# Side-chain swaps in a nanobody against CspD

The target is the bacterial cold shock-like protein CspD: MQSGVVKWFNNAKGYGFIVSESGEDEIFAHYSAITMDGYKTLKAGQNVVFKAEPGPKGLHATDIKAAETSE

The starting nanobody, numbered sequentially along its chain, is: EVQLLESGGGEVQPGGSLRLSCAASGFTLGDAIMSWYRQAPGKQREWVSTIDTGGGTSYAESVKGRFTISRDNAKNTLYLQMSSLRAEDTAVYYCAKLYVLEGDYPYLTYSWGQGTLVTVKP

Structure prediction before any mutation:
Amino acid sequence: MQSGVVKWFNNAKGYGFIVSESGEDEIFAHYSAITMDGYKTLKAGQNVVFKAEPGPKGLHATDIKAAETSE
Amino acid sequence: EVQLLESGGGEVQPGGSLRLSCAASGFTLGDAIMSWYRQAPGKQREWVSTIDTGGGTSYAESVKGRFTISRDNAKNTLYLQMSSLRAEDTAVYYCAKLYVLEGDYPYLTYSWGQGTLVTVKP
């Protein structure tokens, strides 16, 4: 698991992108990868922990959970 | 044709403030996901901040609390208000329009401005 910040998330389309803690990686985040309870959505600026896996066009997040929110 | 023109860079002392502007043309800025990136000499370009179409904002940890992204849709202009500047903020700052190329596997591509230099003198 690694830490990141949600860059943006489109609720209507159900996806967005996370930037890794280092700032070097931008990771695709689909709502189906969110493992926390409640509505499976993310917000811009939200702190998350996640696993990243390589995909054909870049990193994909799996097992996304809210970290400590600071909104 | 999408064009992004950054301005507002310059030389400041530590603790100083600057406001960067990015004049956009060829698209409606409020309909786009817009970001600021920066690149110090010899370093990789790094993400600074994003404002999404709904006005949601996000910041890299290194700038949170010091930088504010905003936009003026009437002027089609993106802003980055920088305060409490430090030597490590010295970089060329780029305005970027994000594109999501959708298909079976969405990915990002970008239109970039030419950049504006910010120098924080020690």

Every structure and every effect on binding described here comes from computed models of the complex, with nothing measured.

Round 1. Should the binder carry Y107I, its predicted affinity for the target will hold about steady. Tyr107 in CDR3 rests against the target's Lys57, and isoleucine does the same, which suggests that this contact does not need an aromatic ring. The starting design remains the best design so far.

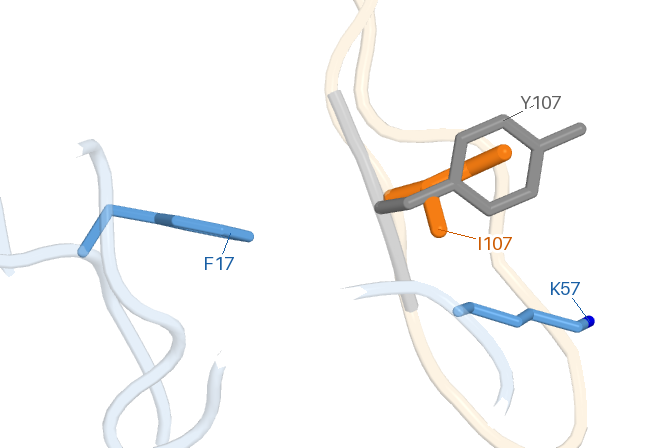
Y107I is shown with target Phe17 and Lys57, with the old side chain in gray, the new one in orange and target residues in blue. Throughout, dashed lines are the polar contacts of just the one model drawn; a bond that most other predictions lack is treated as absent in the text.

Round 2. D52R/S58A may render the binder far less potent in predicted binding than the best design so far. In CDR2, Asp52 only grazes target Trp8 and Ala44, whereas Ser58 hydrogen-bonds to the backbone of target Lys7 and lies against Lys7 and Ala44. The variant cannot be placed reliably on the target. Alanine lacks serine's hydroxyl, and arginine adds bulk and reverses a charge, so either swap could be responsible. Neither is kept.

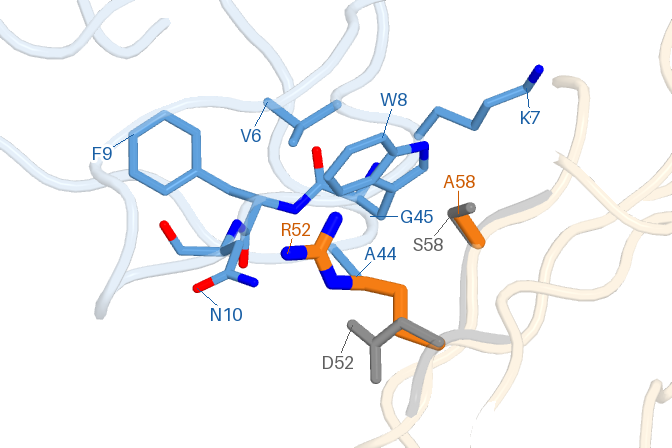
D52R/S58A is overlaid on the earlier design's pose, near target residues including Lys7, Trp8 and Ala44.

Round 3. Here Y59R/L101I is examined, and predicted binding is enhanced by it. Binder position 59 in CDR2 just brushes target Val5 as either tyrosine or arginine, and position 101 in CDR3 makes no lasting contact before or after. The binder's Tyr105 even loses its contact with target Gly55 and its hydrogen bond to the Gly58 backbone. The contacts do not explain the gain, and neither swap can be credited alone. Both are carried forward.

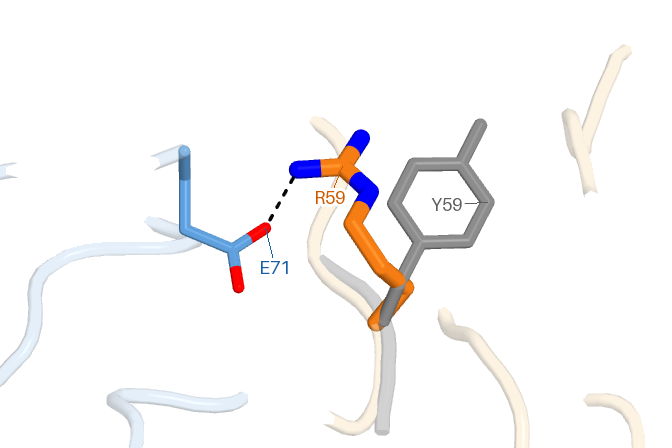
Y59R is shown with target Glu71.

Round 4. Should the binder carry L98S/P106V, its predicted affinity will fall sharply. In CDR3, Leu98 only skims target Lys7 and Trp8, while Pro106 sits against target Phe28. The variant has no dependable modelled position. One swap removes hydrophobic bulk and the other frees a constrained backbone, and this round alone cannot separate their effects. The pair is dropped.

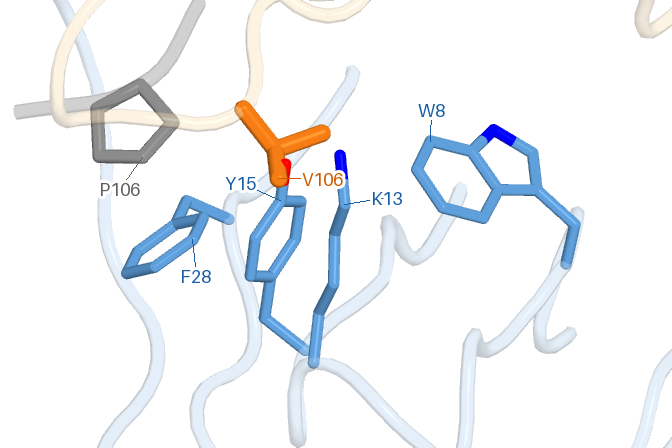
P106V is overlaid on the earlier design's pose, with target Trp8, Lys13, Tyr15 and Phe28.

Round 5. L98S alone may render the binder more potent in predicted binding than the best design so far. Ser98 makes only glancing contact with target Lys7, but the framework gains contacts: binder Gln44 meets target Glu24, and binder Trp47 forms a backbone-to-backbone hydrogen bond with target Gly23. The smaller residue may let the framework settle closer to this target loop. L98S is kept, and the result points to P106V as the damaging swap in round 4.

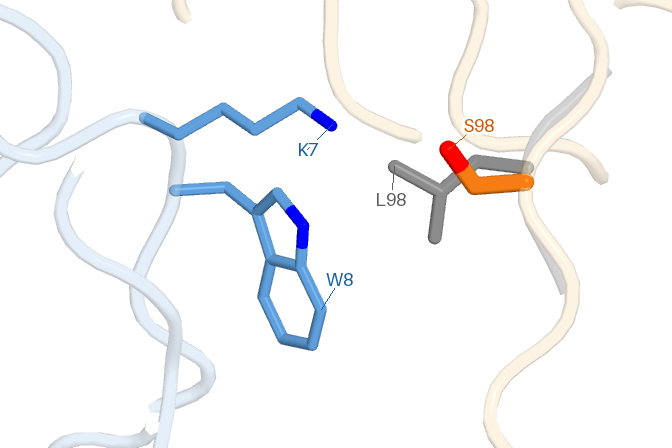
L98S is shown with target Lys7 and Trp8.

Round 6. Here T50Y is examined, and modelled binding is greatly diminished by it. Thr50 in CDR2 lies against Lys7, on a strand of the target. With tyrosine, no trustworthy complex emerges, perhaps because a large ring cannot fit in the space threonine occupies. Thr50 stays.

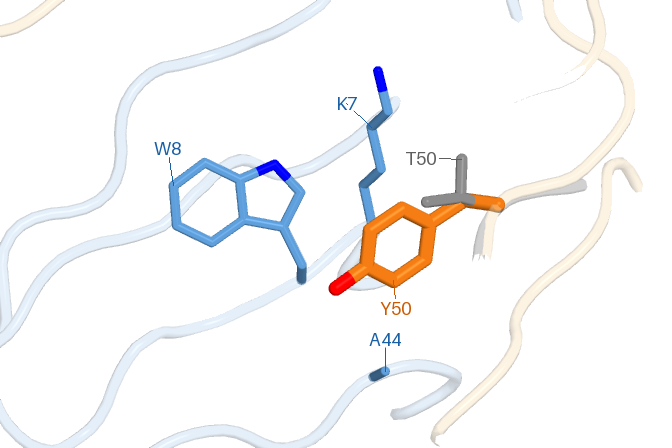
T50Y is shown with target Lys7, Trp8 and Ala44.

Round 7. Should the binder carry P106I, its computed affinity will fall steeply. Pro106 now nestles against both Tyr15 and Phe28 of the target, and the isoleucine variant cannot be positioned with confidence. Hydrophobic character alone seems insufficient. Proline's compact ring suits aromatic faces and may also hold CDR3 in shape. The swap is discarded.

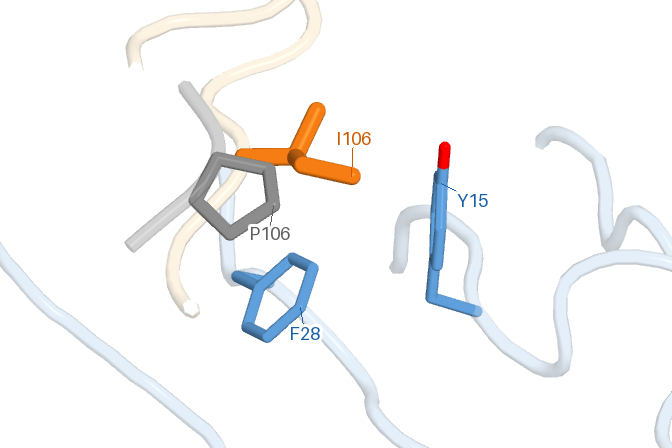
P106I is shown with target Tyr15 and Phe28.

Round 8. Y105M/L108M may render the binder more potent in modelled binding than the best design so far. In CDR3, Tyr105 contacts target Pro56, Lys57 and His60. Met105 gives up Pro56, keeps the other two, and adds Phe28 and Gly58. Binder Met108 retains leucine's contact with target Phe17 and also reaches Trp8. Flexible, sulfur-containing side chains plausibly mould well to these aromatic rings, though the share of each swap is unknown. Both are carried forward.

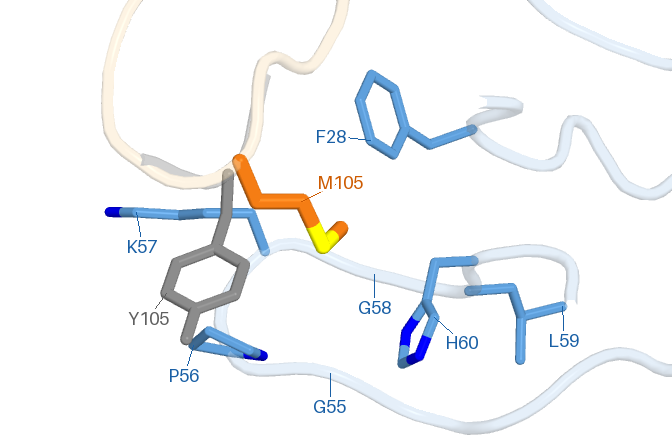
Y105M is shown with target Phe28 and the stretch from Gly55 to His60.

Round 9. Here T50H is examined, and predicted binding is much diminished by it. Histidine keeps threonine's contact with target Lys7, adds a hydrogen bond to that residue's backbone, and touches Trp8. However, binder Ser58 no longer lies against Lys7, and binder Tyr110 loses its hydrogen bond to it. The larger side chain appears to win its own contacts at the expense of its neighbours. Thr50 is retained.

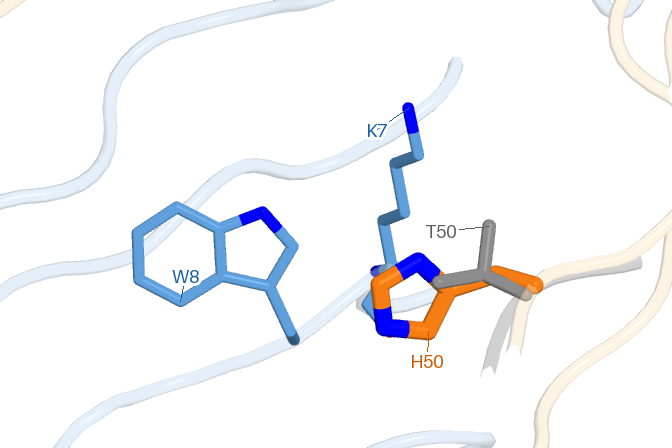
T50H is shown with target Lys7 and Trp8.

Round 10. Should the binder carry Y110N, its expected affinity will drop a long way. Tyr110 in CDR3 hydrogen-bonds to target Lys7 and Glu26, whereas asparagine makes no stable contact. Binder Met105 also loses touch with target Lys57 and Gly58. Asparagine can form hydrogen bonds but is probably too short to reach these partners. Tyr110 stays.

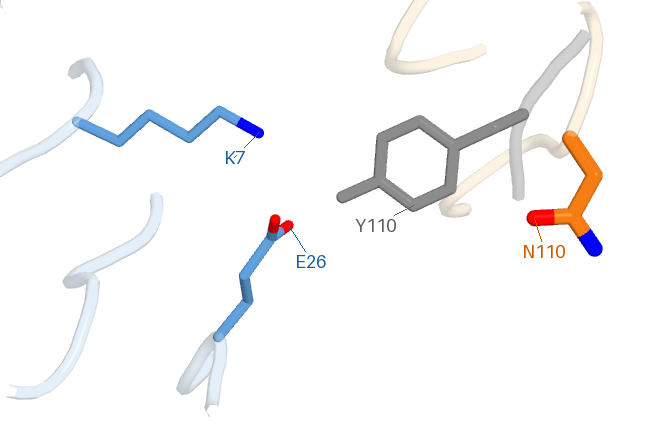
Y110N is shown with target Lys7 and Glu26.

Round 11. T50I/Y110F may leave the binder far less potent in predicted binding than the best design so far. Both original residues contact target Lys7, and the variant yields no reliable arrangement. Phenylalanine lacks the hydroxyl that tyrosine can offer to Lys7 and Glu26, while isoleucine replaces threonine's hydroxyl with a larger nonpolar group. Either change could do the harm, and neither is kept.

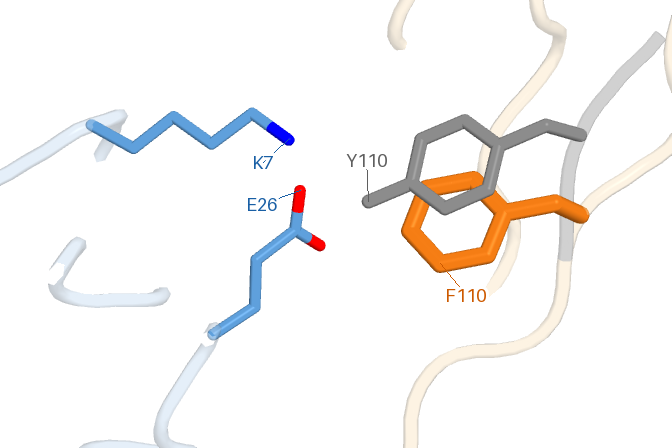
Y110F is shown with target Lys7 and Glu26.

Round 12. Here T50R is examined, and computed binding is severely diminished by it. The complex is too uncertain to show what replaces threonine's contact with target Lys7. A positive charge beside lysine is likely unfavourable, but tyrosine and histidine also fare badly, so limited room is the simpler shared explanation. The swap is dropped.

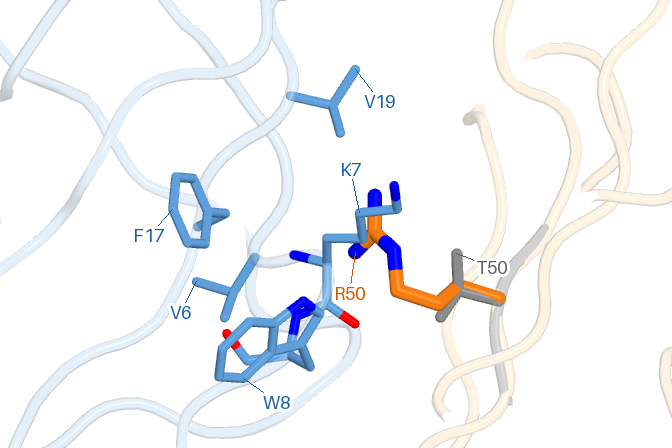
T50R is overlaid on the earlier design's pose, with target Val6, Lys7, Trp8, Phe17 and Val19.

Round 13. Should the binder carry E102W/M105Q, its predicted affinity will fall heavily. Glu102 in CDR3 forms a salt bridge with target Lys13 and a hydrogen bond to Tyr15. Tryptophan trades these for nonpolar contact with Tyr15 and Phe28. Binder Gln105 hydrogen-bonds to target His60 and touches Gly55 and Pro56, but loses methionine's contacts with Phe28, Lys57 and Gly58. The framework contacts with target Gly23 and Glu24 also disappear. The new contacts apparently do not repay these losses, although the blame cannot be divided. Neither swap is kept.

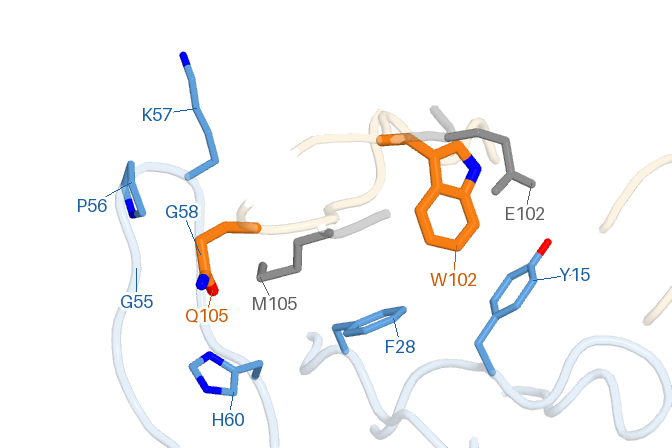
E102W/M105Q is shown with target Tyr15, Phe28, Gly55 to Gly58, and His60.

Round 14. P106L may render the binder much less potent in modelled binding than the best design so far. Proline fits against target Tyr15 and Phe28, whereas leucine gives no credible placement. Valine, isoleucine and leucine now all point the same way, which supports a need for proline's shape or rigidity. Pro106 stays.

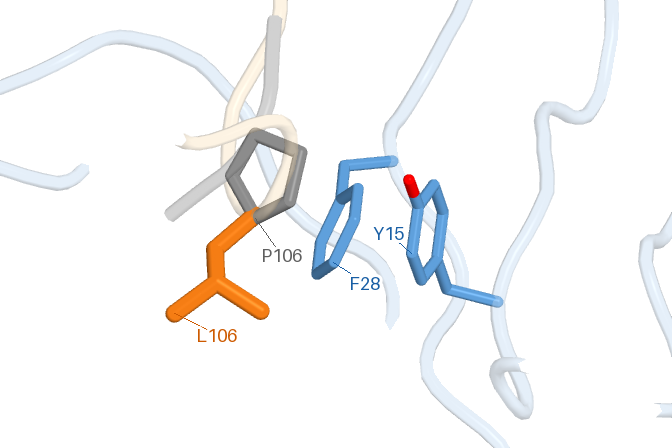
P106L is shown with target Tyr15 and Phe28.

Round 15. Here T57R is examined, and predicted binding is essentially unaffected by it. Threonine and arginine at this CDR2 position both merely brush target Ala44 and Gly45. The side chain probably faces solvent, where extra length and charge matter little. The best design so far is unchanged.

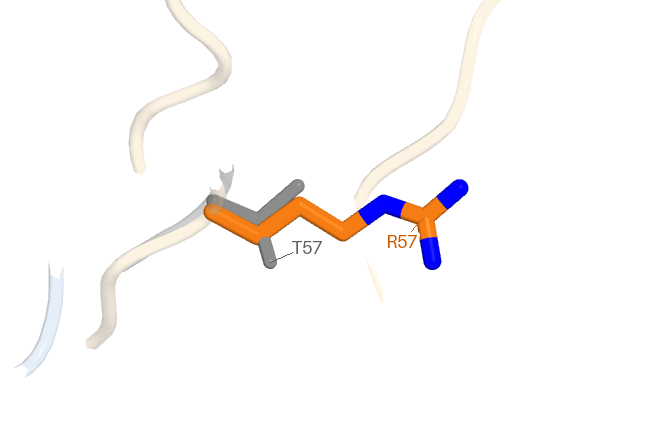
T57R is shown with no target residue near enough to be drawn.

Round 16. Should the binder carry E102R/P106N, its predicted affinity will fall sharply. The variant cannot be modelled on the target with any certainty. Arginine puts a positive charge where glutamate pairs with target Lys13, and asparagine removes the proline ring from target Tyr15 and Phe28. Losing proline is already costly in single swaps, so the effect of the charge reversal remains unknown. The pair is discarded.

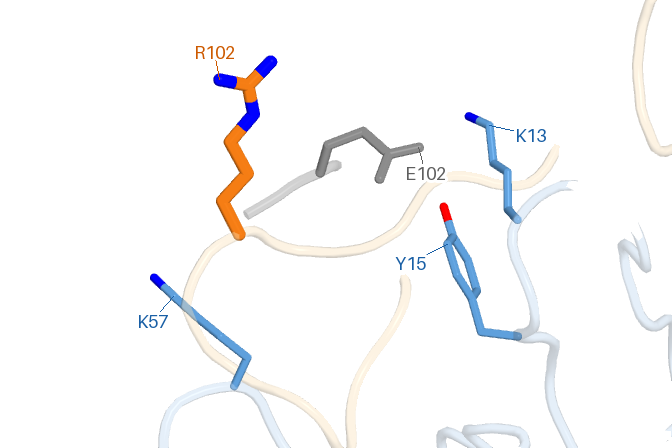
E102R is overlaid on the earlier design's pose, with target Lys13, Tyr15 and Lys57.

The best design overall carries Y59R/L98S/L101I/Y105M/L108M, has a confidently modelled interface, and is predicted to bind far better than the starting nanobody. Its sequence is: EVQLLESGGGEVQPGGSLRLSCAASGFTLGDAIMSWYRQAPGKQREWVSTIDTGGGTSRAESVKGRFTISRDNAKNTLYLQMSSLRAEDTAVYYCAKSYVIEGDMPYMTYSWGQGTLVTVKP

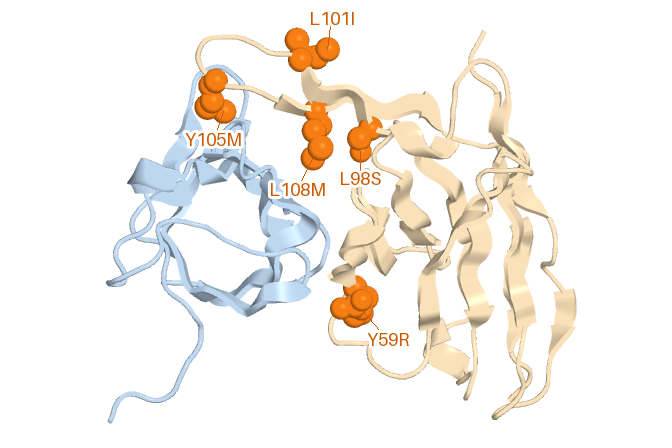
The whole final complex is shown with the target in pale blue, the binder in pale orange and the side chains that differ from the start as orange spheres.

Against CspD, the predictions favor a binder that covers the target's aromatic residues Trp8, Tyr15, Phe17 and Phe28 with well-fitted nonpolar side chains. The binder's Ile33, Val100, Met105, Pro106 and Met108 do this, with proline preferred over every alternative tried at 106 and the methionines favored as a pair. A small serine at binder position 98 is also favored, possibly because it helps framework Gln44 and Trp47 meet the target's Gly23 and Glu24.

The favored design also gives the target's charged residues polar partners. Binder Tyr37 and Tyr110 hydrogen-bond to target Lys7 and Glu26, binder Ser58 bonds to the Lys7 backbone, and binder Glu102 pairs with target Lys13. Ser58 and Glu102 are only ever changed alongside other residues, so their individual importance is inferred. Binder positions 57 and 107 tolerate the swaps tried, without gain. The predictions argue against enlarging Thr50, replacing Pro106, shortening Tyr110, or adding contacts that disturb those already made around the target's Lys7.